The target is a STAS/SEC14 domain-containing protein from Cystobacter.

Target sequence: MPASRNIEIDESLWPLLTIRYRGVTTTSQYAELLAARSRYLDRRERHLILHDMSQSSPTNSGEQRRLQVEWMKLEDARMRQWVVGIAFVTDSLPLRLLLSVIQHVRPLTMPHAIFPRMSEALPWVSAQLRQSGLECGGPSLLEHFGLEHGRSVG

Starting minibinder sequence: HETEAEKQEKLKKLTPSIEKLAEKHEKKEDDPGHKEFKSFSASMRKILKNSKDAKEAKQKLFDFATDNAKHFFASRHA

Predicted complex (target, then binder):
């Protein structure tokens, strides 16, 4: 029973943890996501988080914002220890500004970046994993997300 | 608690960091949504100007940014 088809967690490329947002997210679904993120931190394994917001639909973010802020306060130390980077994907210029501001007033200590498309985010993700000594899945990342280009070599 | 000098020090650090974020994105004038971007930047500058300390500014910036992110996703949902 997938209770969160509006939020999909893809750990198949661990240490890359991809969270895809589709459709409308309820507060209950968001709370389940945060609980799941805490369980990934329980693994005590370094990992990178990729938030794919490219297919997000309208959501009521007021209470979800409060849950996110409280979760970040609770997990700040473990995030600093185990999360090597965070990427956000959205093609909205004003949304990219808003996310930058949110991250700035609630600072994360690891590298973070915001990209308009997955194809731009994945090279950054690969580079961050490599810089952290984790398995690099660059070519397989593009294939996994269906973004490969026939002869793009380098 | 916090002294007035400490409050002003934190606000002085916050203001230029927010302005730098806005300036960084302003270089893309041809992007879709540039008008909304400029409006958001102006509103954030007003928040920084009108806030008494960094705590108030950060809260208002957070509220402003999250509220407007909801607007960009457009609607209420069942």
């Amino acid at each position: 029973m997938p209770a969160s088809r509006n939020i999909e967690i893809d750990e198949s490329l661990w240490p890359l943890l991809t969270i895809r947002y589709r459709g409308v997210t309820t507060t209950s679904q968001y709370a389940e996501l945060l609980a799941a993120r805490s369980r990934y931190l329980d693994r005590r394994e370094r990992h990178l988080i990729l938030h794919d917001m490219s297919q997000s639909s309208p959501t009521n973010s007021g209470e979800q914002r409060r849950l996110q802020v409280e979760w970040m306060k609770l997990e700040d130390a473990r995030m600093r220890q185990w999360v090597v980077g965070i990427a956000f994907v959205t093609d909205s210029l004003p949304l990219r500004l808003l996310l930058s501001v949110i991250q700035h007033v609630r600072p994360l200590t690891m590298p973070h970046a915001i990209f308009p498309r997955m194809s731009e985010a994945l090279p950054w993700v690969s580079a961050q994993l490599r810089q952290s000594g984790l398995e690099c899945g660059g070519p397989s990342l593009l294939e996994h997300f269906g973004l490969e280009h026939g002869r793009s070599v380098g | 608690h916090e002294t007035e000098a400490e409050k002003q020090e934190k606000l002085k650090k916050l203001t230029p960091s927010i302005e730098k974020l806005a300036e960084k994105h302003e270089k893309k004038e041809d992007d879709p949504g540039h008008k909304e971007f400029k409006s958001f930047s102006a509103s954030m500058r007003k928040i920084l100007k009108n806030s008494k300390d960094a705590k108030e500014a950060k809260q208002k910036l957070f509220d402003f940014a999250t509220d407007n992110a909801k607007h960009f996703f457009a609607s209420r949902h069942a």

All structures and outcomes here are model predictions, and none has been checked by experiment.

The first variant changes Phe37 to Val and Phe40 to Ile in the binder's second helix. It is predicted to bind better and becomes the incumbent. Phe37 lies against target Leu93 and Leu97, whereas Val37 meets Leu93 and Pro94. Ile40 keeps its predecessor's contacts with target Pro94 and Leu98 and adds Leu97. The binder also settles into a new position. Smaller branched side chains may fit this hydrophobic target helix more closely than rings do, though this comparison cannot separate the two replacements.

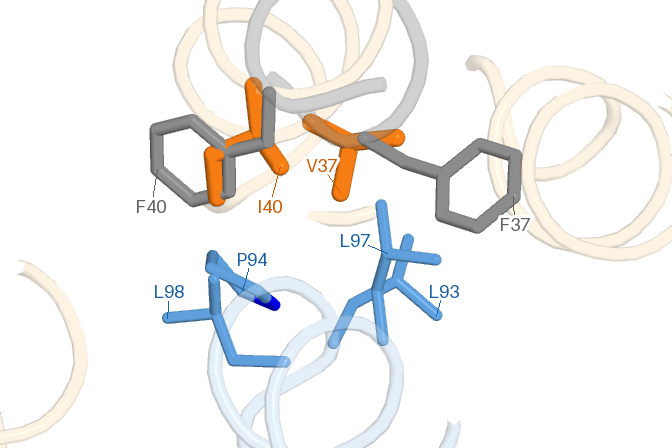
Binder Phe37 to Val and Phe40 to Ile, with old side chains in gray, new ones in orange, and target Leu93, Pro94, Leu97 and Leu98 in blue. These views use one predicted model apiece and draw its polar contacts as dashes; the text counts only contacts that most of the models share.

Changing Lys28 to Trp and Asp31 to Val, in the loop after the binder's first helix, is predicted to be harmless, and the incumbent stays. Trp28 rests on target Leu93 as the lysine does, while Val31 has less contact with that leucine than Asp31. Extra hydrophobicity here brings no evident net benefit.

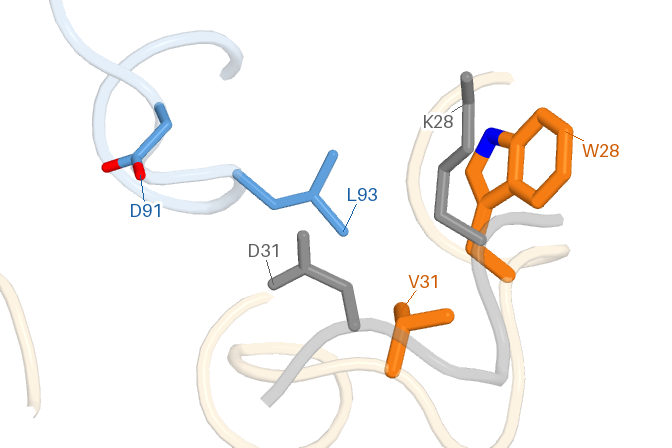
Binder Lys28 to Trp and Asp31 to Val, beside target Asp91 and Leu93.

With Phe72 to Pro, in the binder's C-terminal loop, the design ranks higher and becomes the incumbent. The phenylalanine sits on target Pro94, Leu95 and Leu98. The proline occupies a different patch, formed by target Tyr21, Thr25 and Tyr30, and its backbone hydrogen-bonds to Tyr30. As the binder repositions, its Lys70 meets target Pro58 and forms a main-chain hydrogen bond with Thr59, its His71 reaches target Met53, and its Phe73 leaves target Leu95. Proline restricts the backbone, so the benefit may come from how it arranges the whole loop.

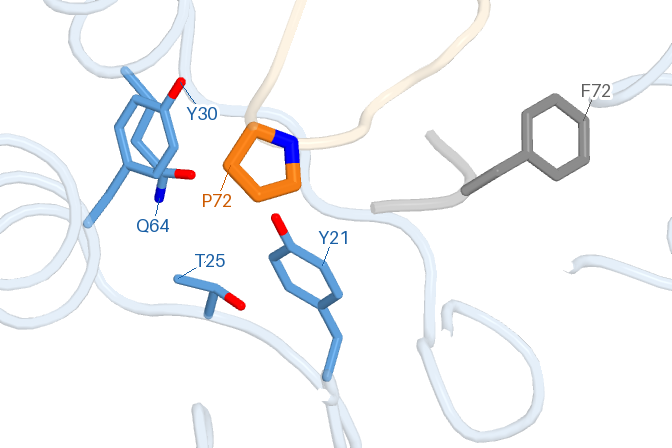
Binder Phe72 to Pro, with the old binder overlaid on the new pose, near target Tyr21, Thr25, Tyr30 and Gln64.

Ala78 to Ile, at the binder's last residue, leaves predicted binding about the same and is not kept. The alanine has no stable target contact, and the isoleucine only grazes target Arg106, while binder Phe73 loses target Phe88. A larger hydrophobic group probably offers little when it stays mostly unburied.

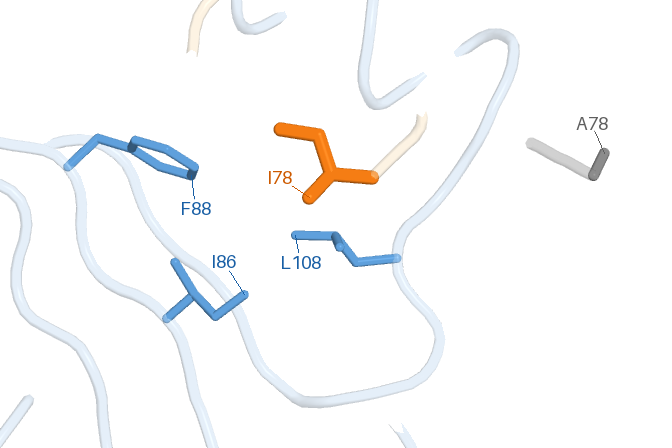
Binder Ala78 to Ile, with the old binder overlaid on the new pose, and target Ile86, Phe88 and Leu108.

In the binder's third helix, Phe62 to Ile ranks level with the incumbent, which stays. Either side chain lies against target Ile102, Val105 and Arg106, suggesting that this position does not require an aromatic ring. Changes elsewhere are mixed: binder Ser75 gains a hydrogen bond to target Gln68, but binder Arg76 approaches the likewise positive target Arg106, and some helix contacts disappear.

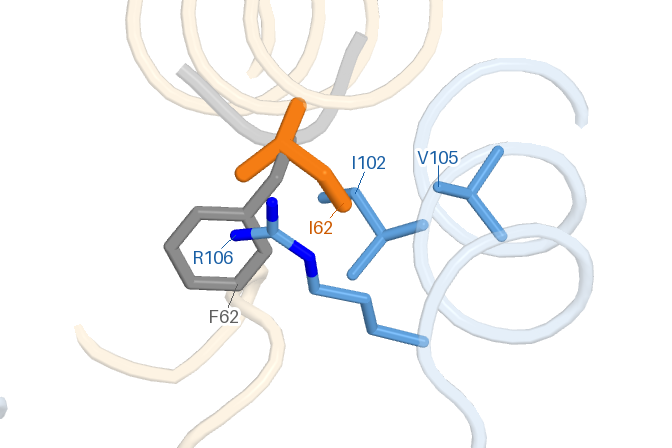
Binder Phe62 to Ile, with target Ile102, Val105 and Arg106.

The next variant pairs His25 to Phe in the first helix with Ser75 to Leu in the terminal loop. By the model it is about as likely to bind as the incumbent, and it is set aside. Phe25 retains the histidine's contacts with target Leu93, Arg96 and Leu97 and adds Ser100, but gives up a hydrogen bond to the Leu97 backbone. Leu75 only brushes target Gln68, Met72 and Ile102, where the serine has no steady partner. The added nonpolar contact may simply offset the lost bond.

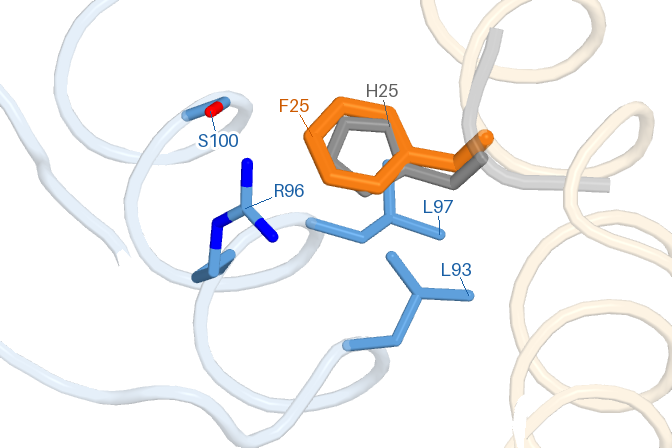
Binder His25 to Phe, with target Leu93, Arg96, Leu97 and Ser100.

Ala74 to Tyr, also in the terminal loop, is predicted to be neutral and is not carried forward. The tyrosine makes fuller contact with target Gln68 than the alanine does. Target Arg65 also gains a salt bridge with binder Asp63 and a hydrogen bond with binder Thr66. These contacts look favorable and do not explain the unchanged ranking.

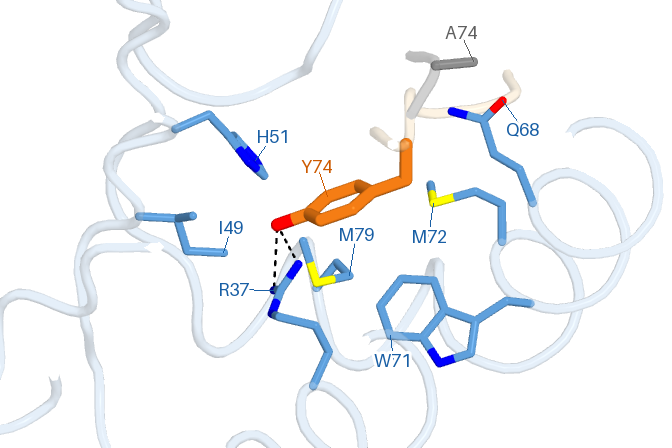
Binder Ala74 to Tyr, with target residues including His51, Gln68, Trp71 and Met72.

Together, Glu36 to Met in the second helix and Asp67 to Trp in the third are predicted to diminish binding sharply, so the incumbent stands. Met36 touches target Pro94 as the glutamate does. Trp67 lies against target Arg65 but cannot reproduce the aspartate's salt bridge to it. The binder moves, its Lys70 loses target Pro58 and Thr59, and its His71 loses a hydrogen bond to target Ser56. Losing the charge pair may unseat the neighboring loop, but neither replacement is tested alone.

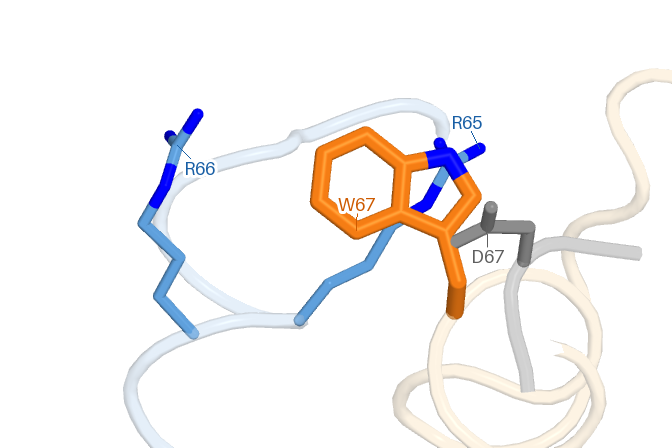
Binder Asp67 to Trp, with target Arg65 and Arg66.

A variant with two loop replacements, Asp31 to Asn and Pro72 to Glu, ranks lower and is dropped. Asn31 preserves the contact with target Leu93. Glu72 leaves the proline's tyrosine-lined patch for target Pro94 and Leu98, a nonpolar setting ill suited to a carboxylate. Binder Lys70 loses target Pro58, and binder His71 loses target Met53 and Ser56. This points toward position 72, although a contribution from Asn31 cannot be excluded.

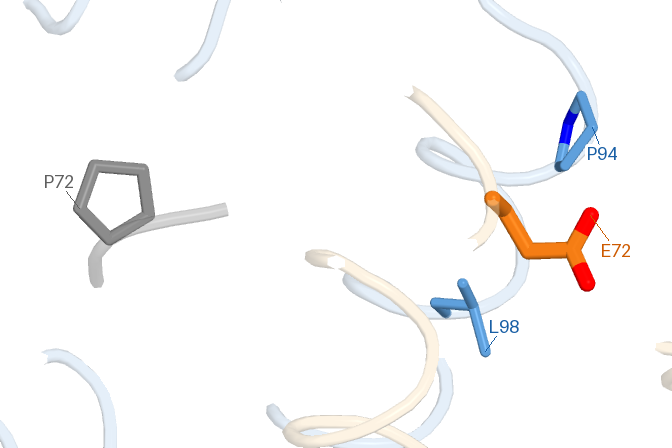
Binder Pro72 to Glu, with the old binder overlaid on the new pose, near target Pro94 and Leu98.

Combining Asp31 to Leu with Asn68 to Leu, in the third helix, gives a variant predicted to bind worse, and neither is kept. Leu31 makes only faint contact with target Leu93, and Leu68 meets target Leu98 just as the asparagine does. Farther along, binder His71 loses target Met53, and binder Phe73 trades target Phe88 for Leu95. The cost may lie in this disturbance of the terminal loop, but it cannot be assigned to either leucine.

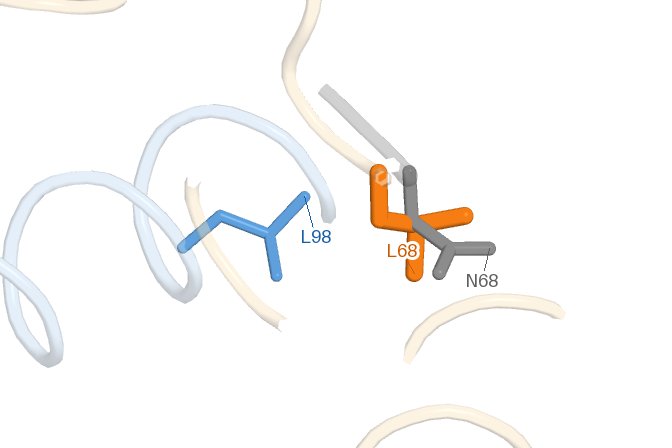
Binder Asn68 to Leu, beside target Leu98.

Pro72 to Tyr on its own makes the design less likely to bind, by the model, so proline stays. Like the original phenylalanine, the tyrosine lies on target Pro94, Leu95 and Leu98, away from Tyr21, Thr25 and Tyr30. Binder Lys70 and His71 lose the same contacts as in the Glu72 variant. Aromatic and acidic residues thus end up on the same surface, supporting the inference that proline matters through loop shape.

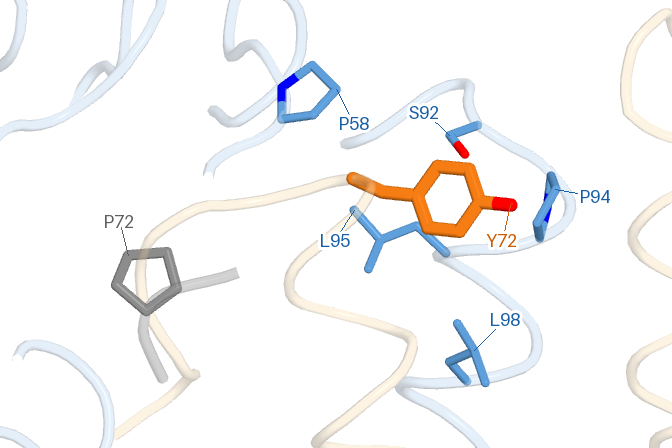
Binder Pro72 to Tyr, with the old binder overlaid on the new pose, and target Pro58, Ser92, Pro94, Leu95 and Leu98.

Thr66 to Leu, in the third helix, is predicted to be harmless but does not displace the incumbent. The threonine touches target Ile102, whereas the leucine touches target Arg65. Binder His71 gains contact along target Ser56 to Pro58, and binder Ala69 loses target Leu98. The gains and losses plausibly cancel.

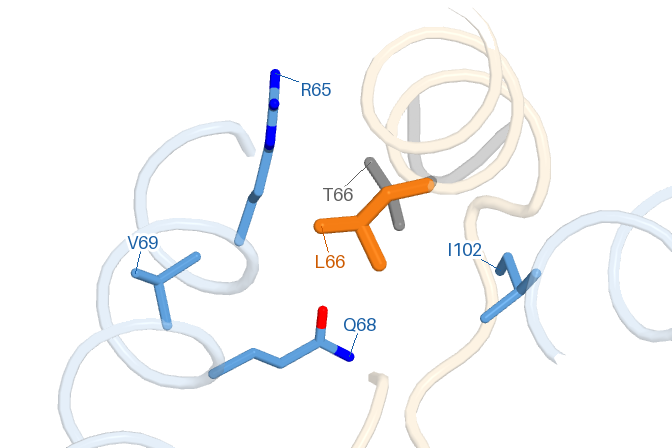
Binder Thr66 to Leu, with target Arg65, Gln68, Val69 and Ile102.

Changing Ala78 to Gly makes little difference to the ranking, and alanine remains. The glycine skims target Met72 and Leu108, where the alanine has no lasting contact, and binder Phe73 again loses target Phe88. Since neither enlarging nor removing this side chain matters much, the last residue probably contributes little.

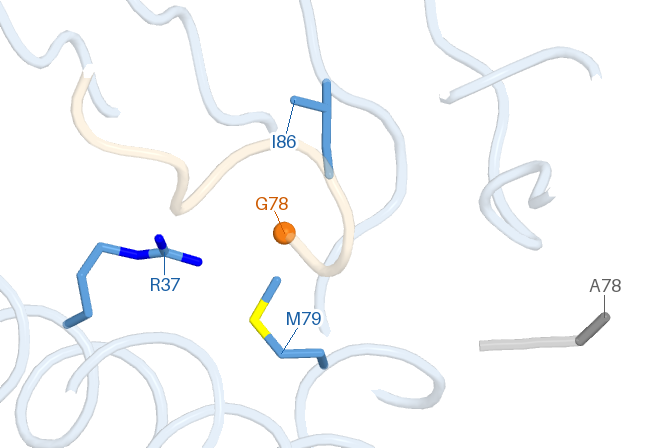
Binder Ala78 to Gly, with the old binder overlaid on the new pose, and target Arg37, Met79 and Ile86.

Phe73 to Leu, next to the loop proline, is predicted to boost binding and gives a new incumbent. The phenylalanine contacts target Met53 and Phe88, with a backbone hydrogen bond to Gln68. The leuc­ine keeps Met53 and exchanges the others for target Tyr21 and His51. A smaller, nonplanar side chain may sit better against these strand residues, enough to outweigh the lost hydrogen bond.

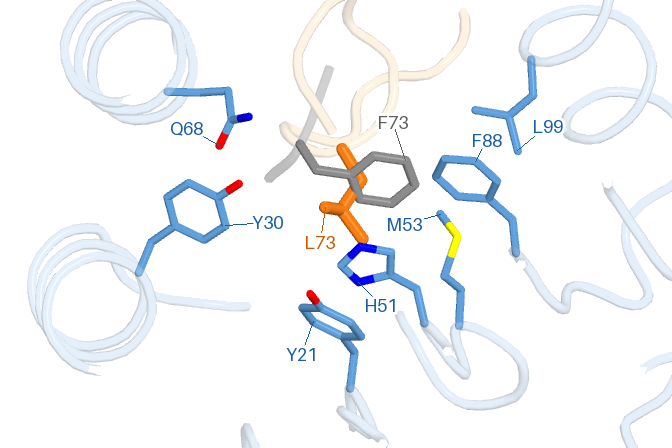
Binder Phe73 to Leu, with target residues including Tyr21, His51, Met53, Gln68 and Phe88.

Val37 to Phe, which restores the starting residue in the second helix, is predicted to be harmful, and valine is retained. The ring keeps target Leu93 but exchanges Pro94 for Leu97. Binder Lys28 loses target Leu93, although binder His25 gains a hydrogen bond to target Ser100. This variant isolates position 37 and suggests that a compact side chain fits better, at least when binder Ile40 already covers target Leu97.

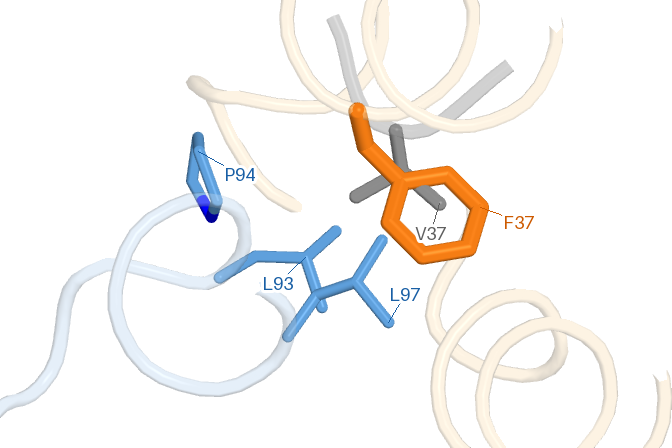
Binder Val37 to Phe, with target Leu93, Pro94 and Leu97.

With Glu36 to Trp in the second helix and His77 to Tyr near the C terminus, the design ranks far lower, and the incumbent holds. Trp36 loses the glutamate's contact with target Pro94 and finds no stable substitute. Tyr77 reaches target Phe88, Ile102 and Leu108, whereas the histidine rests on Met72. The binder is displaced, separating its Leu21 from target Val101 and its His25 and Lys28 from target Leu93. The new tail contacts may come at the expense of the helical interface, though either replacement could be responsible.

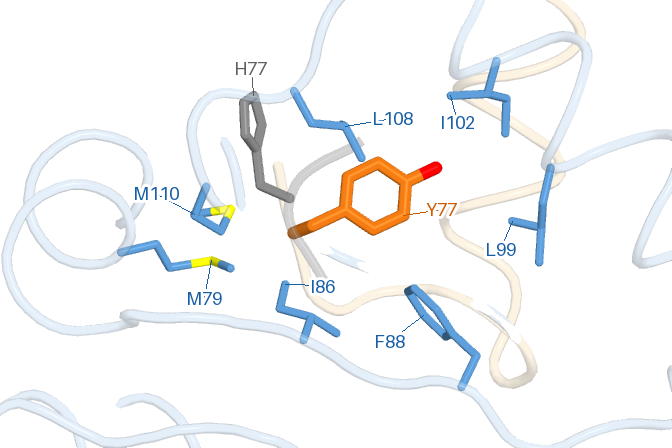
Binder His77 to Tyr, with the old binder overlaid on the new pose, and target residues including Phe88, Ile102 and Leu108.

The best design overall carries Phe37 to Val, Phe40 to Ile, Phe72 to Pro and Phe73 to Leu. It is predicted to bind far better than the start, and its interface is modelled with confidence.

Final sequence: HETEAEKQEKLKKLTPSIEKLAEKHEKKEDDPGHKEVKSISASMRKILKNSKDAKEAKQKLFDFATDNAKHPLASRHA

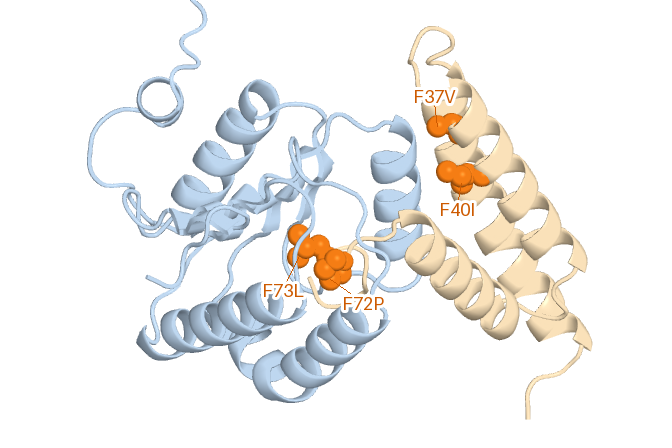
The whole final complex, with the target in pale blue, the binder in pale orange and the side chains that differ from the start as orange spheres.

The predictions favor a binder that covers the target's hydrophobic helix from Leu93 to Val105 with mostly nonpolar side chains. Binder Leu21, Val37, Ile40, Met44, Leu61, Phe62 and Ala65 supply much of that surface. Valine is preferred to phenylalanine at 37, isoleucine works alongside it at 40 without being tested alone, and either phenylalanine or isoleucine serves at 62. Polar contacts border this core: binder Ser17 and Gln59 hydrogen-bond to target His104 and Arg106, respectively, and binder Asp67 forms a salt bridge with target Arg65.

The predictions also favor a terminal loop seated on a second patch. That means proline at binder position 72, finally lying against target Tyr30 and Gln64, and leucine at 73, against target Tyr21, His51 and Met53. In this arrangement, binder Lys70 and His71 hydrogen-bond to target Thr59 and Ser56.

The choices to avoid in the binder are phenylalanine at 37 or 73, and an aromatic residue or probably glutamate at 72. Hydrophobic replacements at Glu36, Asp67, Asn68 and His77 deserve caution, as do changes at Asp31, although all that evidence comes from pairs; both of the largest losses include a replacement of Glu36. Added hydrophobic bulk at binder positions 25, 28, 66, 74, 75 and 78 brings no predicted gain in the variants tried. This target appears to reward side-chain fit and loop shape more than size.